The binder covers a patch of its target where several kinds of surface meet. At its centre is a loop with exposed backbone and a few greasy side chains. To one side lies a helix carrying positively charged arginines, and to the other a loop with acidic residues. The target is a MobA-like NTP transferase domain-containing protein from Gibbsiella, and the binder is a minibinder of 65 residues. Nothing here was tested at the bench: the structures, and every effect on binding, are a model's predictions.

Target sequence: MVTVLLLAAGESRRYRAAAGCHKLLAAGPDGQPLFDVSLRRALALGLPVQAVTRPGSPLAARAKIHGCGVTQLASAGLAQSLAAGVAATPDAEGWLILLADMPTVRIETCRRVLAALGQYACVRPVYQGLPGHPVGWRADQREALLALGGEWGARQLMRHVGCHLLPVDDAGCVQDVDLPGDWQAISEGN
Starting binder sequence: MEEELAEIFAGSPPIEPERRRRFLRLLAELRRRSPEKYARLIRYFLKHPGDETAEEFEAILRRTL

Predicted structure:
């Protein structure tokens, strides 16, 4: 089965500087933490979920309560987090990469990316011309994904492989929370 | 517009003058057609300056027109 990698190992530096707390623990419009909203989205797919968190993060316990696998990494960026999640899931037939700071990606977008992996080794949704997330990868890309975090980033890998661009009507695939107020702005634009 | 384009490519090799003029022309057309799409595209690129090559920027810009 394809495994959902929920990437949640960012330091949240800009958000913490502005608000004094990690963005993934900040309450959203419905009072639930950003991480919990994104975790619920990941779980709704009915696939194995592997969360990638920082060492000592309270997010690890939240993921474990829901039966998710957890990989802990003092990550320097998304490429390292992705490689760590792939390394932790040797039996996965592919990966759907969900970013925990993108809470509004629709479940149907995720399902369309997953379906397209039947034909393409890498699938990336596009909203109104803008490439977004979640990106899907087939297992035949395992070795390349494991090599990420050195001189190659995920973007360089997508250039080399040539990801299939999948048009979607989902602004959530290009909307992330980075600063206080971003979540309200996303809600108002939807 | 010129300042935003310079900021998007901060930390990248300088853009050739003809390519830069083409980008400004395409950005002006996008803003004319849809101020909303223009603003979204500018925000998209300003979040991670220098992440895309000039070729990638052009491809995305043309796709949004």
């Amino acid at each position: 089965m394809v495994t959902v990698l929920l990437l949640a190992a960012g330091e949240s530096r800009r958000y913490r500087a502005a608000a004094g707390c990690h963005k993934l623990l900040a309450a959203g419009p419905d009072g639930q933490p950003l991480f919990d909203v994104s975790l619920r989205r990941a779980l709704a797919l009915g696939l194995p979920v592997q969360a990638v968190t920082r060492p000592g993060s309270p997010l690890a316990a939240r993921a474990k309560i829901h039966g998710c696998g957890v990989t802990q990494l003092a990550s320097a960026g998304l490429a390292q987090s992705l490689a760590a999640g792939v390394a932790a899931t040797p039996d996965a037939e592919g990966w759907l990469i969900l970013l925990a700071d993108m809470p509004t990606v629709r479940i149907e977008t995720c399902r369309r990316v997953l379906a397209a992996l039947g034909q393409y080794a890498c699938v990336r949704p596009v909203y109104q011309g803008l490439p977004g997330h979640p990106v899907g990868w087939r297992a035949d890309q395992r070795e390349a994904l494991l090599a990420l975090g050195g001189e190659w980033g995920a973007r360089q890998l997508m250039r080399h492989v040539g990801c299939h661009l999948l048009p979607v009507d989902d602004a959530g695939c290009v909307q992330d929370v980075d600063l206080p107020g971003d979540w309200q702005a996303i809600s108002e634009g939807n | 517009m010129e300042e935003e384009l310079a900021e998007i490519f901060a930390g990248s090799p300088p853009i050739e003058p003809e390519r830069r003029r083409r980008f400004l022309r395409l950005l002006a057309e996008l803003r004319r057609r849809s101020p909303e799409k223009y603003a979204r595209l500018i925000r998209y690129f300003l979040k991670h300056p220098g992440d895309e090559t000039a070729e990638e920027f052009e491809a995305i810009l043309r796709r949004t027109l």

In the starting model, helix 3 of the binder lay over the central loop. Its R40 packed on the target's Y127 and L130 and hydrogen-bonded to Q128, L41 packed on L130, and Y44 packed on L130 and P131 while its side chain hydrogen-bonded to the backbone of P131. Further along, K47 formed a salt bridge with the target's D176. In the next loop of the binder, D51 and E52 both paired with the target's R155. On helix 4, E56 paired with R159, I60 packed on P131, R63 hydrogen-bonded to the backbone of G129, and T64 packed on G129 and L130.

Each variant below carries one or more replacements in the binder and is compared with the template, meaning the best design so far. A variant expected to bind better becomes the new template.

### Trial 1: Y44L + E56D

This variant combined Y44L on helix 3 with E56D on helix 4, and the pair was expected to hurt binding, so the template stayed as it was. Y44 had packed on the target's L130 and P131 and hydrogen-bonded to the backbone of P131; E56 had held a salt bridge with R159. The model did not settle on a placement for the variant, so its new contacts cannot be read. Leucine cannot make the tyrosine's hydrogen bond, and aspartate is a shorter acid than glutamate. Either change may have contributed, and the trial does not separate them.

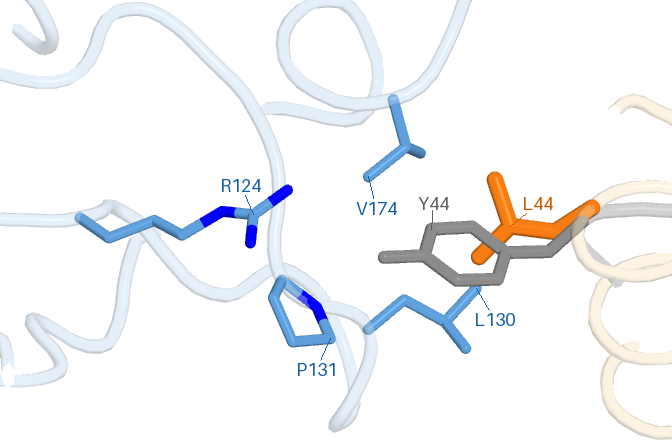
Y44L on the binder, laid onto the earlier design's pose, with the old side chain in gray, the new one in orange and the target's R124, L130, P131 and V174 in blue. Only one of the repeated predictions is pictured each time, with dashes for its possible hydrogen bonds; the description keeps to bonds found in a majority of the models.

### Trial 2: Y44F + K47L

Here Y44F was joined by K47L, one helical turn further along helix 3. Binding was expected to be hurt badly, and the template was kept. Phenylalanine keeps tyrosine's ring but drops its hydroxyl, and with it the hydrogen bond to the target's P131 backbone. Leucine removes the positive charge that K47 had set against the target's D176. Again the model gave no dependable pose. The lost charge pairing is a reasonable suspect, but the two replacements came together.

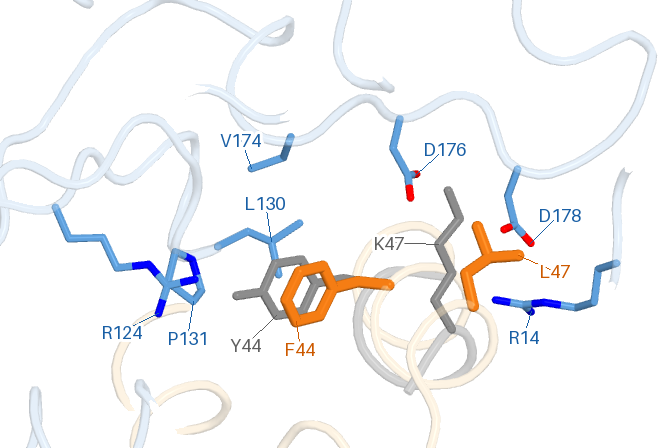
Y44F and K47L on the binder, with the target's R14, R124, L130, P131, V174, D176 and D178.

### Trial 3: L41F

L41F, a single replacement in the middle of helix 3, was expected to help, and it became part of the template. L41 had packed on the target's L130. Surprisingly, the modelled F41 only grazed that residue, while the neighbouring K37 of the binder now packed on Q128. Phenylalanine offers a larger, aromatic surface to a greasy spot, but the contacts seen do not really account for the gain.

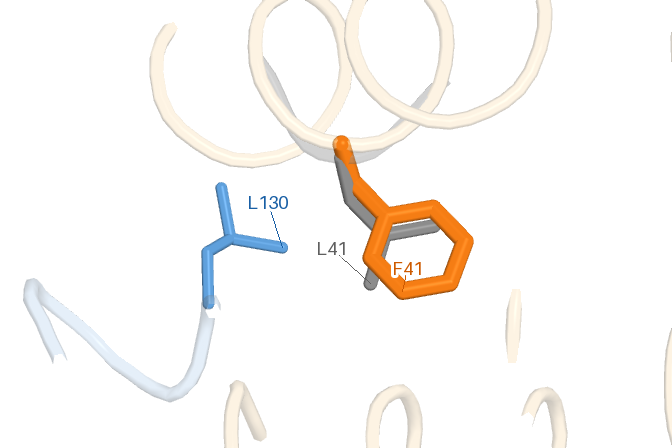
L41F on the binder, with the target's L130.

### Trial 4: E52Y + T64A

The next variant paired E52Y, in the loop before helix 4, with T64A, near the binder's C-terminus. Together they were expected to help, and both were carried forward. E52 had formed a salt bridge with the target's R155; Y52 instead made light contact with R124, P131 and R159. At the other site, T64 had packed on G129 and L130, whereas the smaller A64 only skimmed Q128 and G129. On paper this looks like a loss of contacts, so they do not explain the result, nor can the gain be assigned to one replacement.

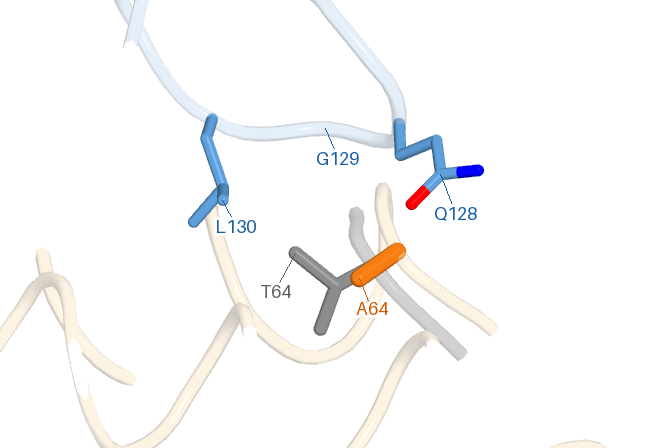
T64A on the binder, with the target's Q128, G129 and L130.

### Trial 5: Y44F

Y44F was now made alone. It was expected to make next to no difference, and the template kept its tyrosine. In the template, Y44 packed on the target's L130, P131 and V174 and hydrogen-bonded to the backbone of P131. F44 kept all of that packing and lost only the hydrogen bond. Nearby, the binder's D51 let go of R155 while E56 picked up a salt bridge with it. The likely reading is that the aromatic ring matters more here than the hydroxyl. That also turns suspicion for the large loss in trial 2 towards K47L, though that variant was built on an earlier template.

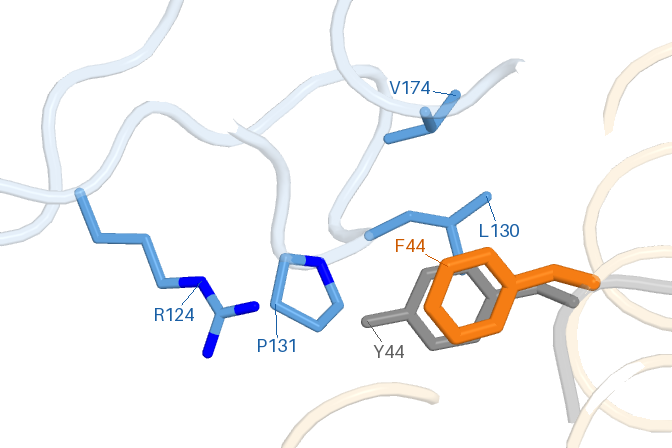
Y44F on the binder, with the target's R124, L130, P131 and V174.

### Trial 6: I60F + A64N

Two helix 4 positions changed in this variant, I60F and A64N. It was expected to hurt binding severely, and neither replacement was kept. In the template, I60 packed on the target's L130 and P131, and A64 lightly touched Q128 and G129. The new side chains had no reliable placement. Both are larger than the ones they replaced, so crowding is a possible cause, but the trial cannot say at which position.

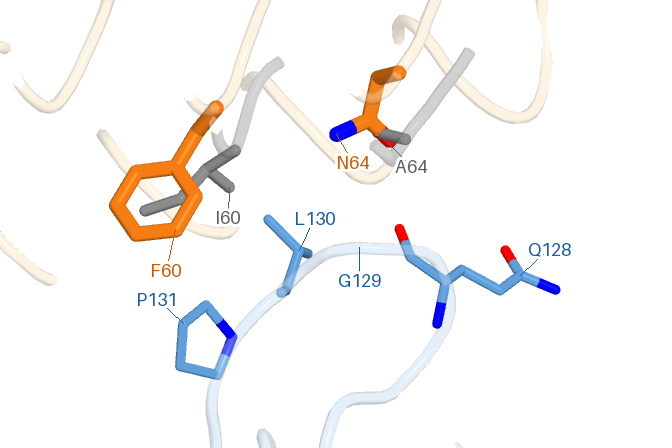
I60F and A64N on the binder, with the target's Q128, G129, L130 and P131.

### Trial 7: I60Q

I60Q tested position 60 by itself, and it was expected to hurt binding badly; the isoleucine stayed. I60 packed against the target's L130 and P131, two nonpolar residues. Glutamine is similar in length but polar, and it probably sat poorly against that greasy surface. The model offered no trustworthy pose, so this rests on chemistry rather than on observed contacts.

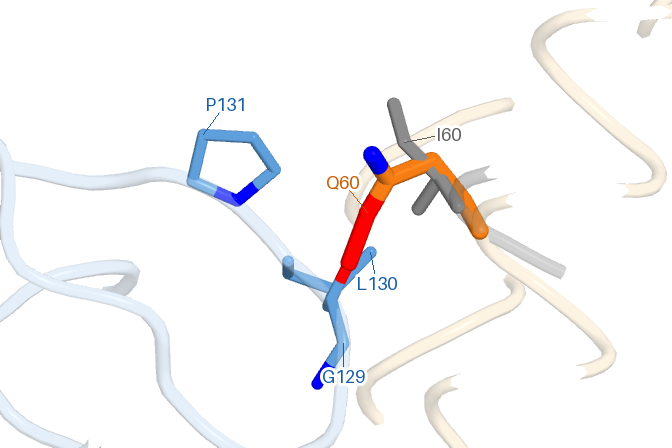
I60Q on the binder, with the target's G129, L130 and P131.

### Trial 8: A39R + R63A + A64V

This variant carried A39R on helix 3 with R63A and A64V on helix 4. A large loss of binding was expected, so the template did not change. Position 39 had no steady contact with the target before or after. V64 packed on G129 and L130, more firmly than A64 had. R63, however, had packed on G129 and hydrogen-bonded to its backbone, and A63 only brushed G129 and Q128. Elsewhere, the binder's F41 lost its packing on L130 and K47 its salt bridge with D182, while E56 gained one with R155. Losing the arginine's hydrogen bond may be part of the cause, but three replacements were made at once.

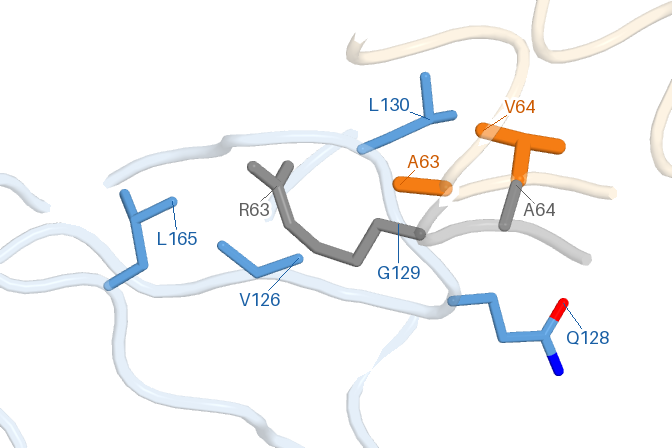
R63A and A64V on the binder, with the target's V126, Q128, G129, L130 and L165.

### Trial 9: R40E + R63Q

R40E and R63Q replaced two arginines, one on each helix of the interface. Binding was expected to suffer greatly, and both arginines remained in the template. R40 had packed on the target's Y127 and L130 and hydrogen-bonded to Q128; E40 touched the same area only loosely. Q63 likewise kept just a faint contact with G129 and lost the hydrogen bond to its backbone. The binder's D51 also lost its salt bridge with R155, while E56 gained one. Both shorter side chains gave up a hydrogen bond, which fits the prediction without showing which mattered more.

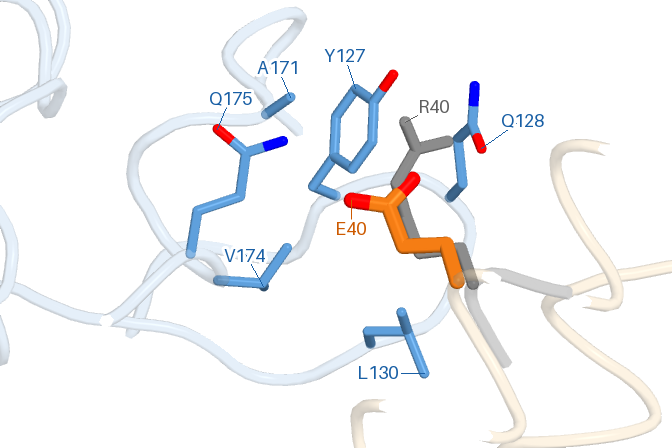
R40E on the binder, with the target's Y127, Q128, L130, A171, V174 and Q175.

### Trial 10: A10S + R63S

A10S, in a loop, was combined with R63S on helix 4. The variant was expected to hurt binding, and the template stood. Position 10 did not steadily touch the target in either model. S63, much shorter than arginine, barely reached G129 and lost the hydrogen bond to its backbone. Since the contact changes all lie at position 63, R63S is the likelier cause, though the pair was not split.

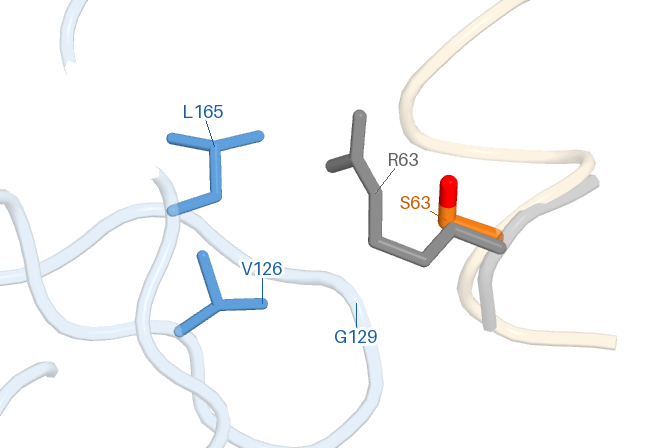
R63S on the binder, with the target's V126, G129 and L165.

### Trial 11: Y44F + D51A + E56Q

Three replacements, Y44F, D51A and E56Q, were made together. They were expected to hurt binding, and none was adopted. F44 again kept its packing on the target's L130, P131 and V174. A51 lost everything D51 had supplied: packing on R155, a salt bridge with it, and a backbone hydrogen bond to R159. Q56 still packed on R159 but, being uncharged, could not form the salt bridge. As Y44F alone had made almost no difference in this same template, the harm probably came from removing one or both acids facing the target's arginines.

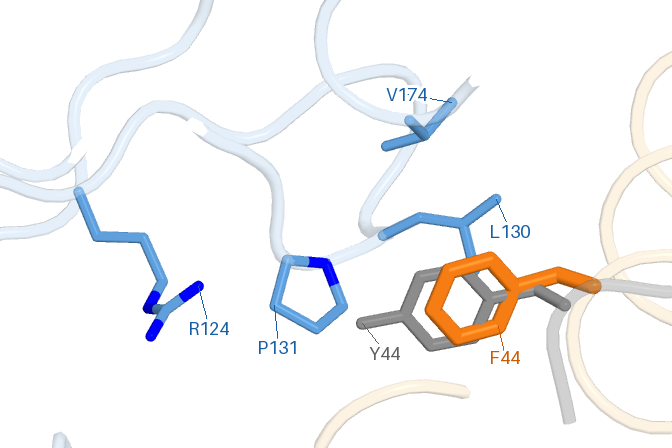
Y44F on the binder, with the target's R124, L130, P131 and V174.

### Trial 12: T53Q + E56Q

E56Q returned, this time with T53Q from the loop just before helix 4. The variant was expected to hurt binding severely, and the template was left alone. T53 had lightly touched the target's R159, and Q53 had no steady contact. Q56 only grazed R155 and R159, where E56 had packed on R159 and formed a salt bridge with it. Losing the negative charge beside two arginines is a sensible explanation, although T53Q may have added to the damage.

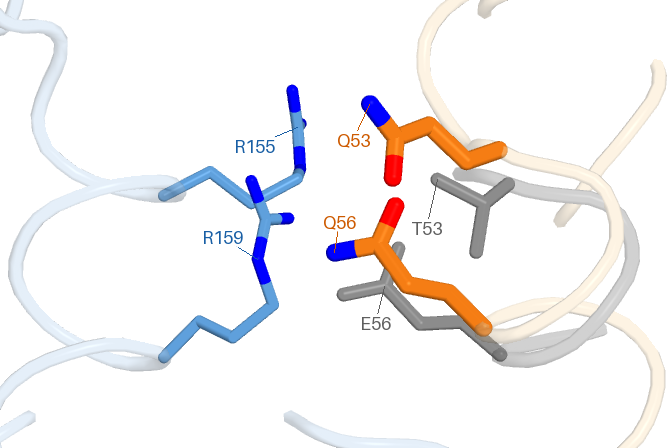
T53Q and E56Q on the binder, with the target's R155 and R159.

### Trial 13: R40A + E56N

R40A shortened the arginine on helix 3, and E56N removed the acid on helix 4. Together they were expected to hurt binding badly, so both original residues stayed. R40 had supplied packing on the target's Y127 and L130 and a hydrogen bond to Q128, while E56 had supplied the salt bridge with R159. Alanine and asparagine can replace neither. The model found no clear pose, and the shares of the two changes remain unknown.

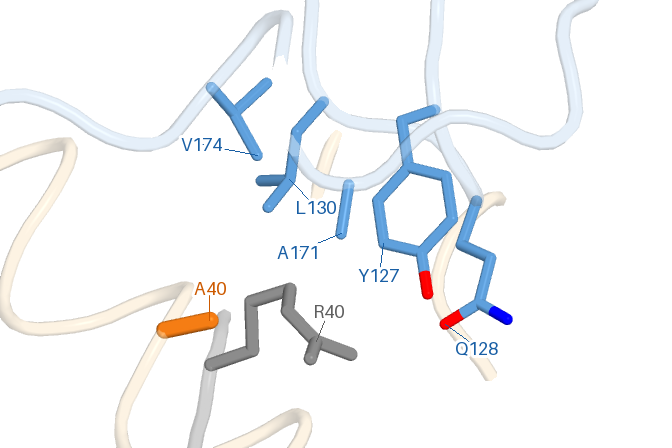
R40A on the binder, with the target's Y127, Q128, L130, A171 and V174.

### Trial 14: R40I

R40I changed position 40 alone, and it was expected to hurt binding a great deal; R40 was retained. I40 made only loose contact with the target's Y127, L130, A171, V174 and Q175, and the hydrogen bond to Q128 was gone. Other binder residues gained contacts: R43 with D176 and D182, and F45 with L130. These evidently did not make up for the loss. A greasy side chain was no substitute here, probably because it cannot form the arginine's polar contact.

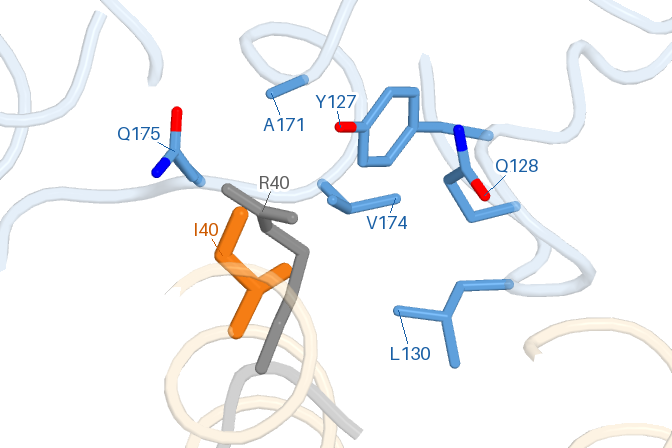
R40I on the binder, with the target's Y127, Q128, L130, A171, V174 and Q175.

### Trial 15: K37R + L46R + P49K

This variant joined K37R and L46R on helix 3 with P49K in the loop that follows. It was expected to help, and all three replacements entered the template. R37 packed on the target's Q128 just as K37 had. Positions 46 and 49 had no steady target contact before or after, and the binder's K47 even lost a hydrogen bond to the backbone of D176. The contacts therefore leave the gain unexplained, and it belongs to the three replacements as a set.

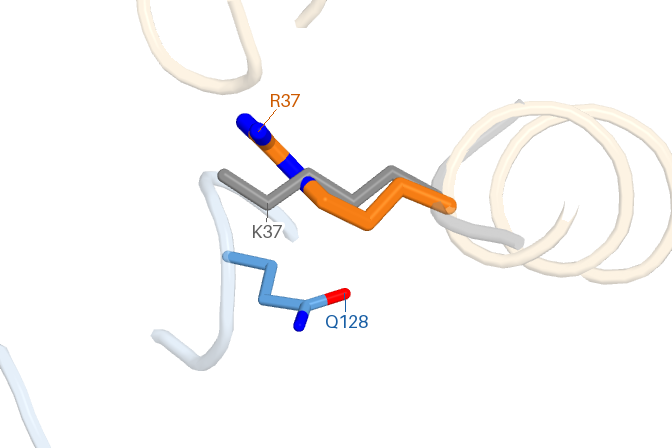
K37R on the binder, with the target's Q128.

### Trial 16: F41L

F41L put the original leucine back at position 41. It was expected to hurt binding, and the phenylalanine stayed. Both side chains packed on the target's L130, while the binder's R63 shifted its packing from G129 to L165. The result agrees with trial 3, where the opposite change was expected to help. The larger aromatic side chain seems to suit this spot, even if the contacts show little difference.

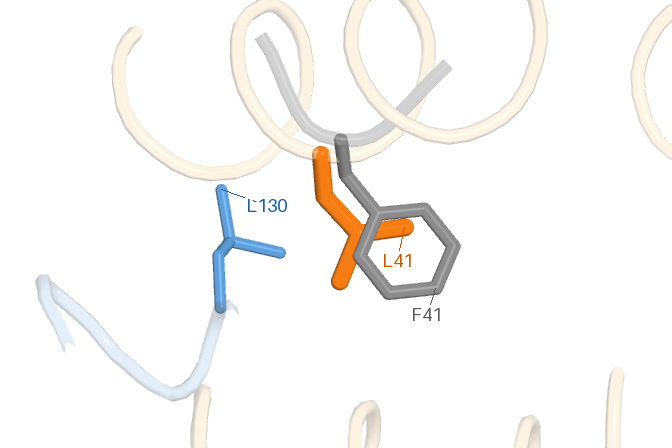
F41L on the binder, with the target's L130.

### Trial 17: Y44F + R63S

Y44F and R63S were brought together, and the variant was expected to hurt binding badly; the template kept both original residues. F44 still packed on the target's L130 and P131 but no longer on V174, and the hydrogen bond to the P131 backbone was lost. S63 barely met G129 and lost the hydrogen bond to its backbone. The binder's D51 also dropped its backbone hydrogen bond to R159. Y44F alone had been almost neutral in an earlier template, so R63S, or the loss of two hydrogen bonds at once, is the more likely source.

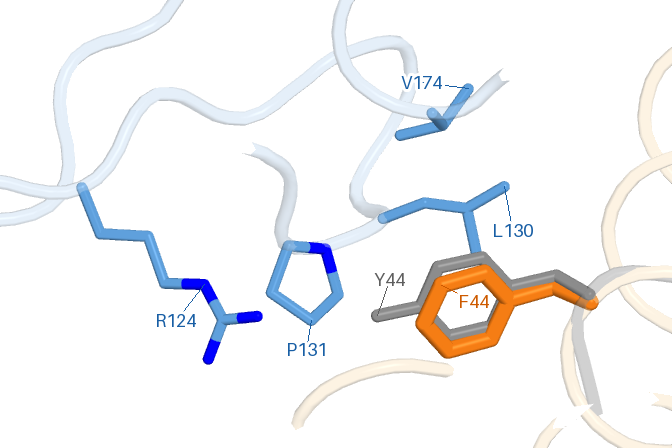
Y44F on the binder, with the target's R124, L130, P131 and V174.

### The best design

The best design was the template set in trial 15. It differs from the start by K37R, L41F, L46R, P49K, E52Y and T64A, and it was expected to bind far better than the starting design.

Final binder sequence: MEEELAEIFAGSPPIEPERRRRFLRLLAELRRRSPERYARFIRYFRKHKGDYTAEEFEAILRRAL

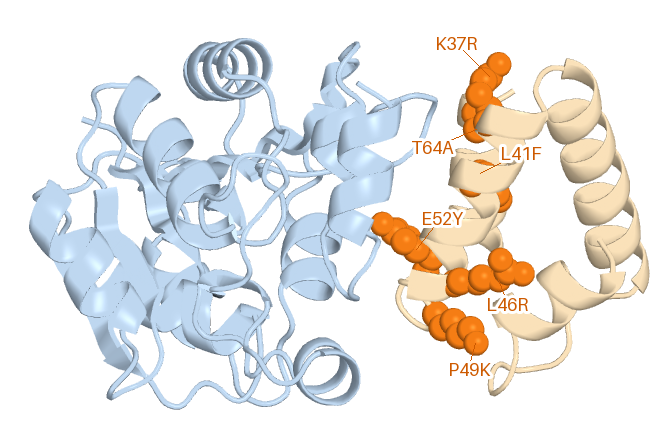
The whole final complex, with the target in pale blue, the binder in pale orange and the side chains that differ from the start as orange spheres.

### What this target wants from a binder

The predictions favor a binder that meets each part of the patch with matching chemistry. Position 40 gave the firmest lesson: it should stay a long arginine that packs on the target's Y127 and L130 and hydrogen-bonds to Q128. Isoleucine alone was expected to be very harmful, and glutamate and alanine did badly in combinations. Position 60 should be greasy and no larger than isoleucine, against L130 and P131; glutamine alone fared very poorly, and phenylalanine did too, though alongside another change. Position 41 favored phenylalanine over leucine in both directions.

At position 44 an aromatic ring appears to be the main need. Phenylalanine alone was about as good as tyrosine, but tyrosine's extra hydrogen bond may give some insurance when other contacts weaken. Position 63 should probably remain arginine, to reach the backbone of G129: alanine, glutamine and serine all accompanied losses, though never alone.

The target's R155 and R159 call for acids, with D51 and E56 the ones to protect. Every variant that changed them was expected to be worse, but always with other replacements present. Not every acid there is needed, since E52Y was part of a helpful pair. K47 faces the acidic D176 and is best left positive, on the evidence of one paired trial.

The main things to avoid are trimming the arginines at 40 and 63, neutralizing the acids that face the target's arginines, and putting a polar side chain at position 60. The gains from K37R, L46R and P49K, and from E52Y with T64A, are best treated as sets, because the modelled contacts do not show why they helped.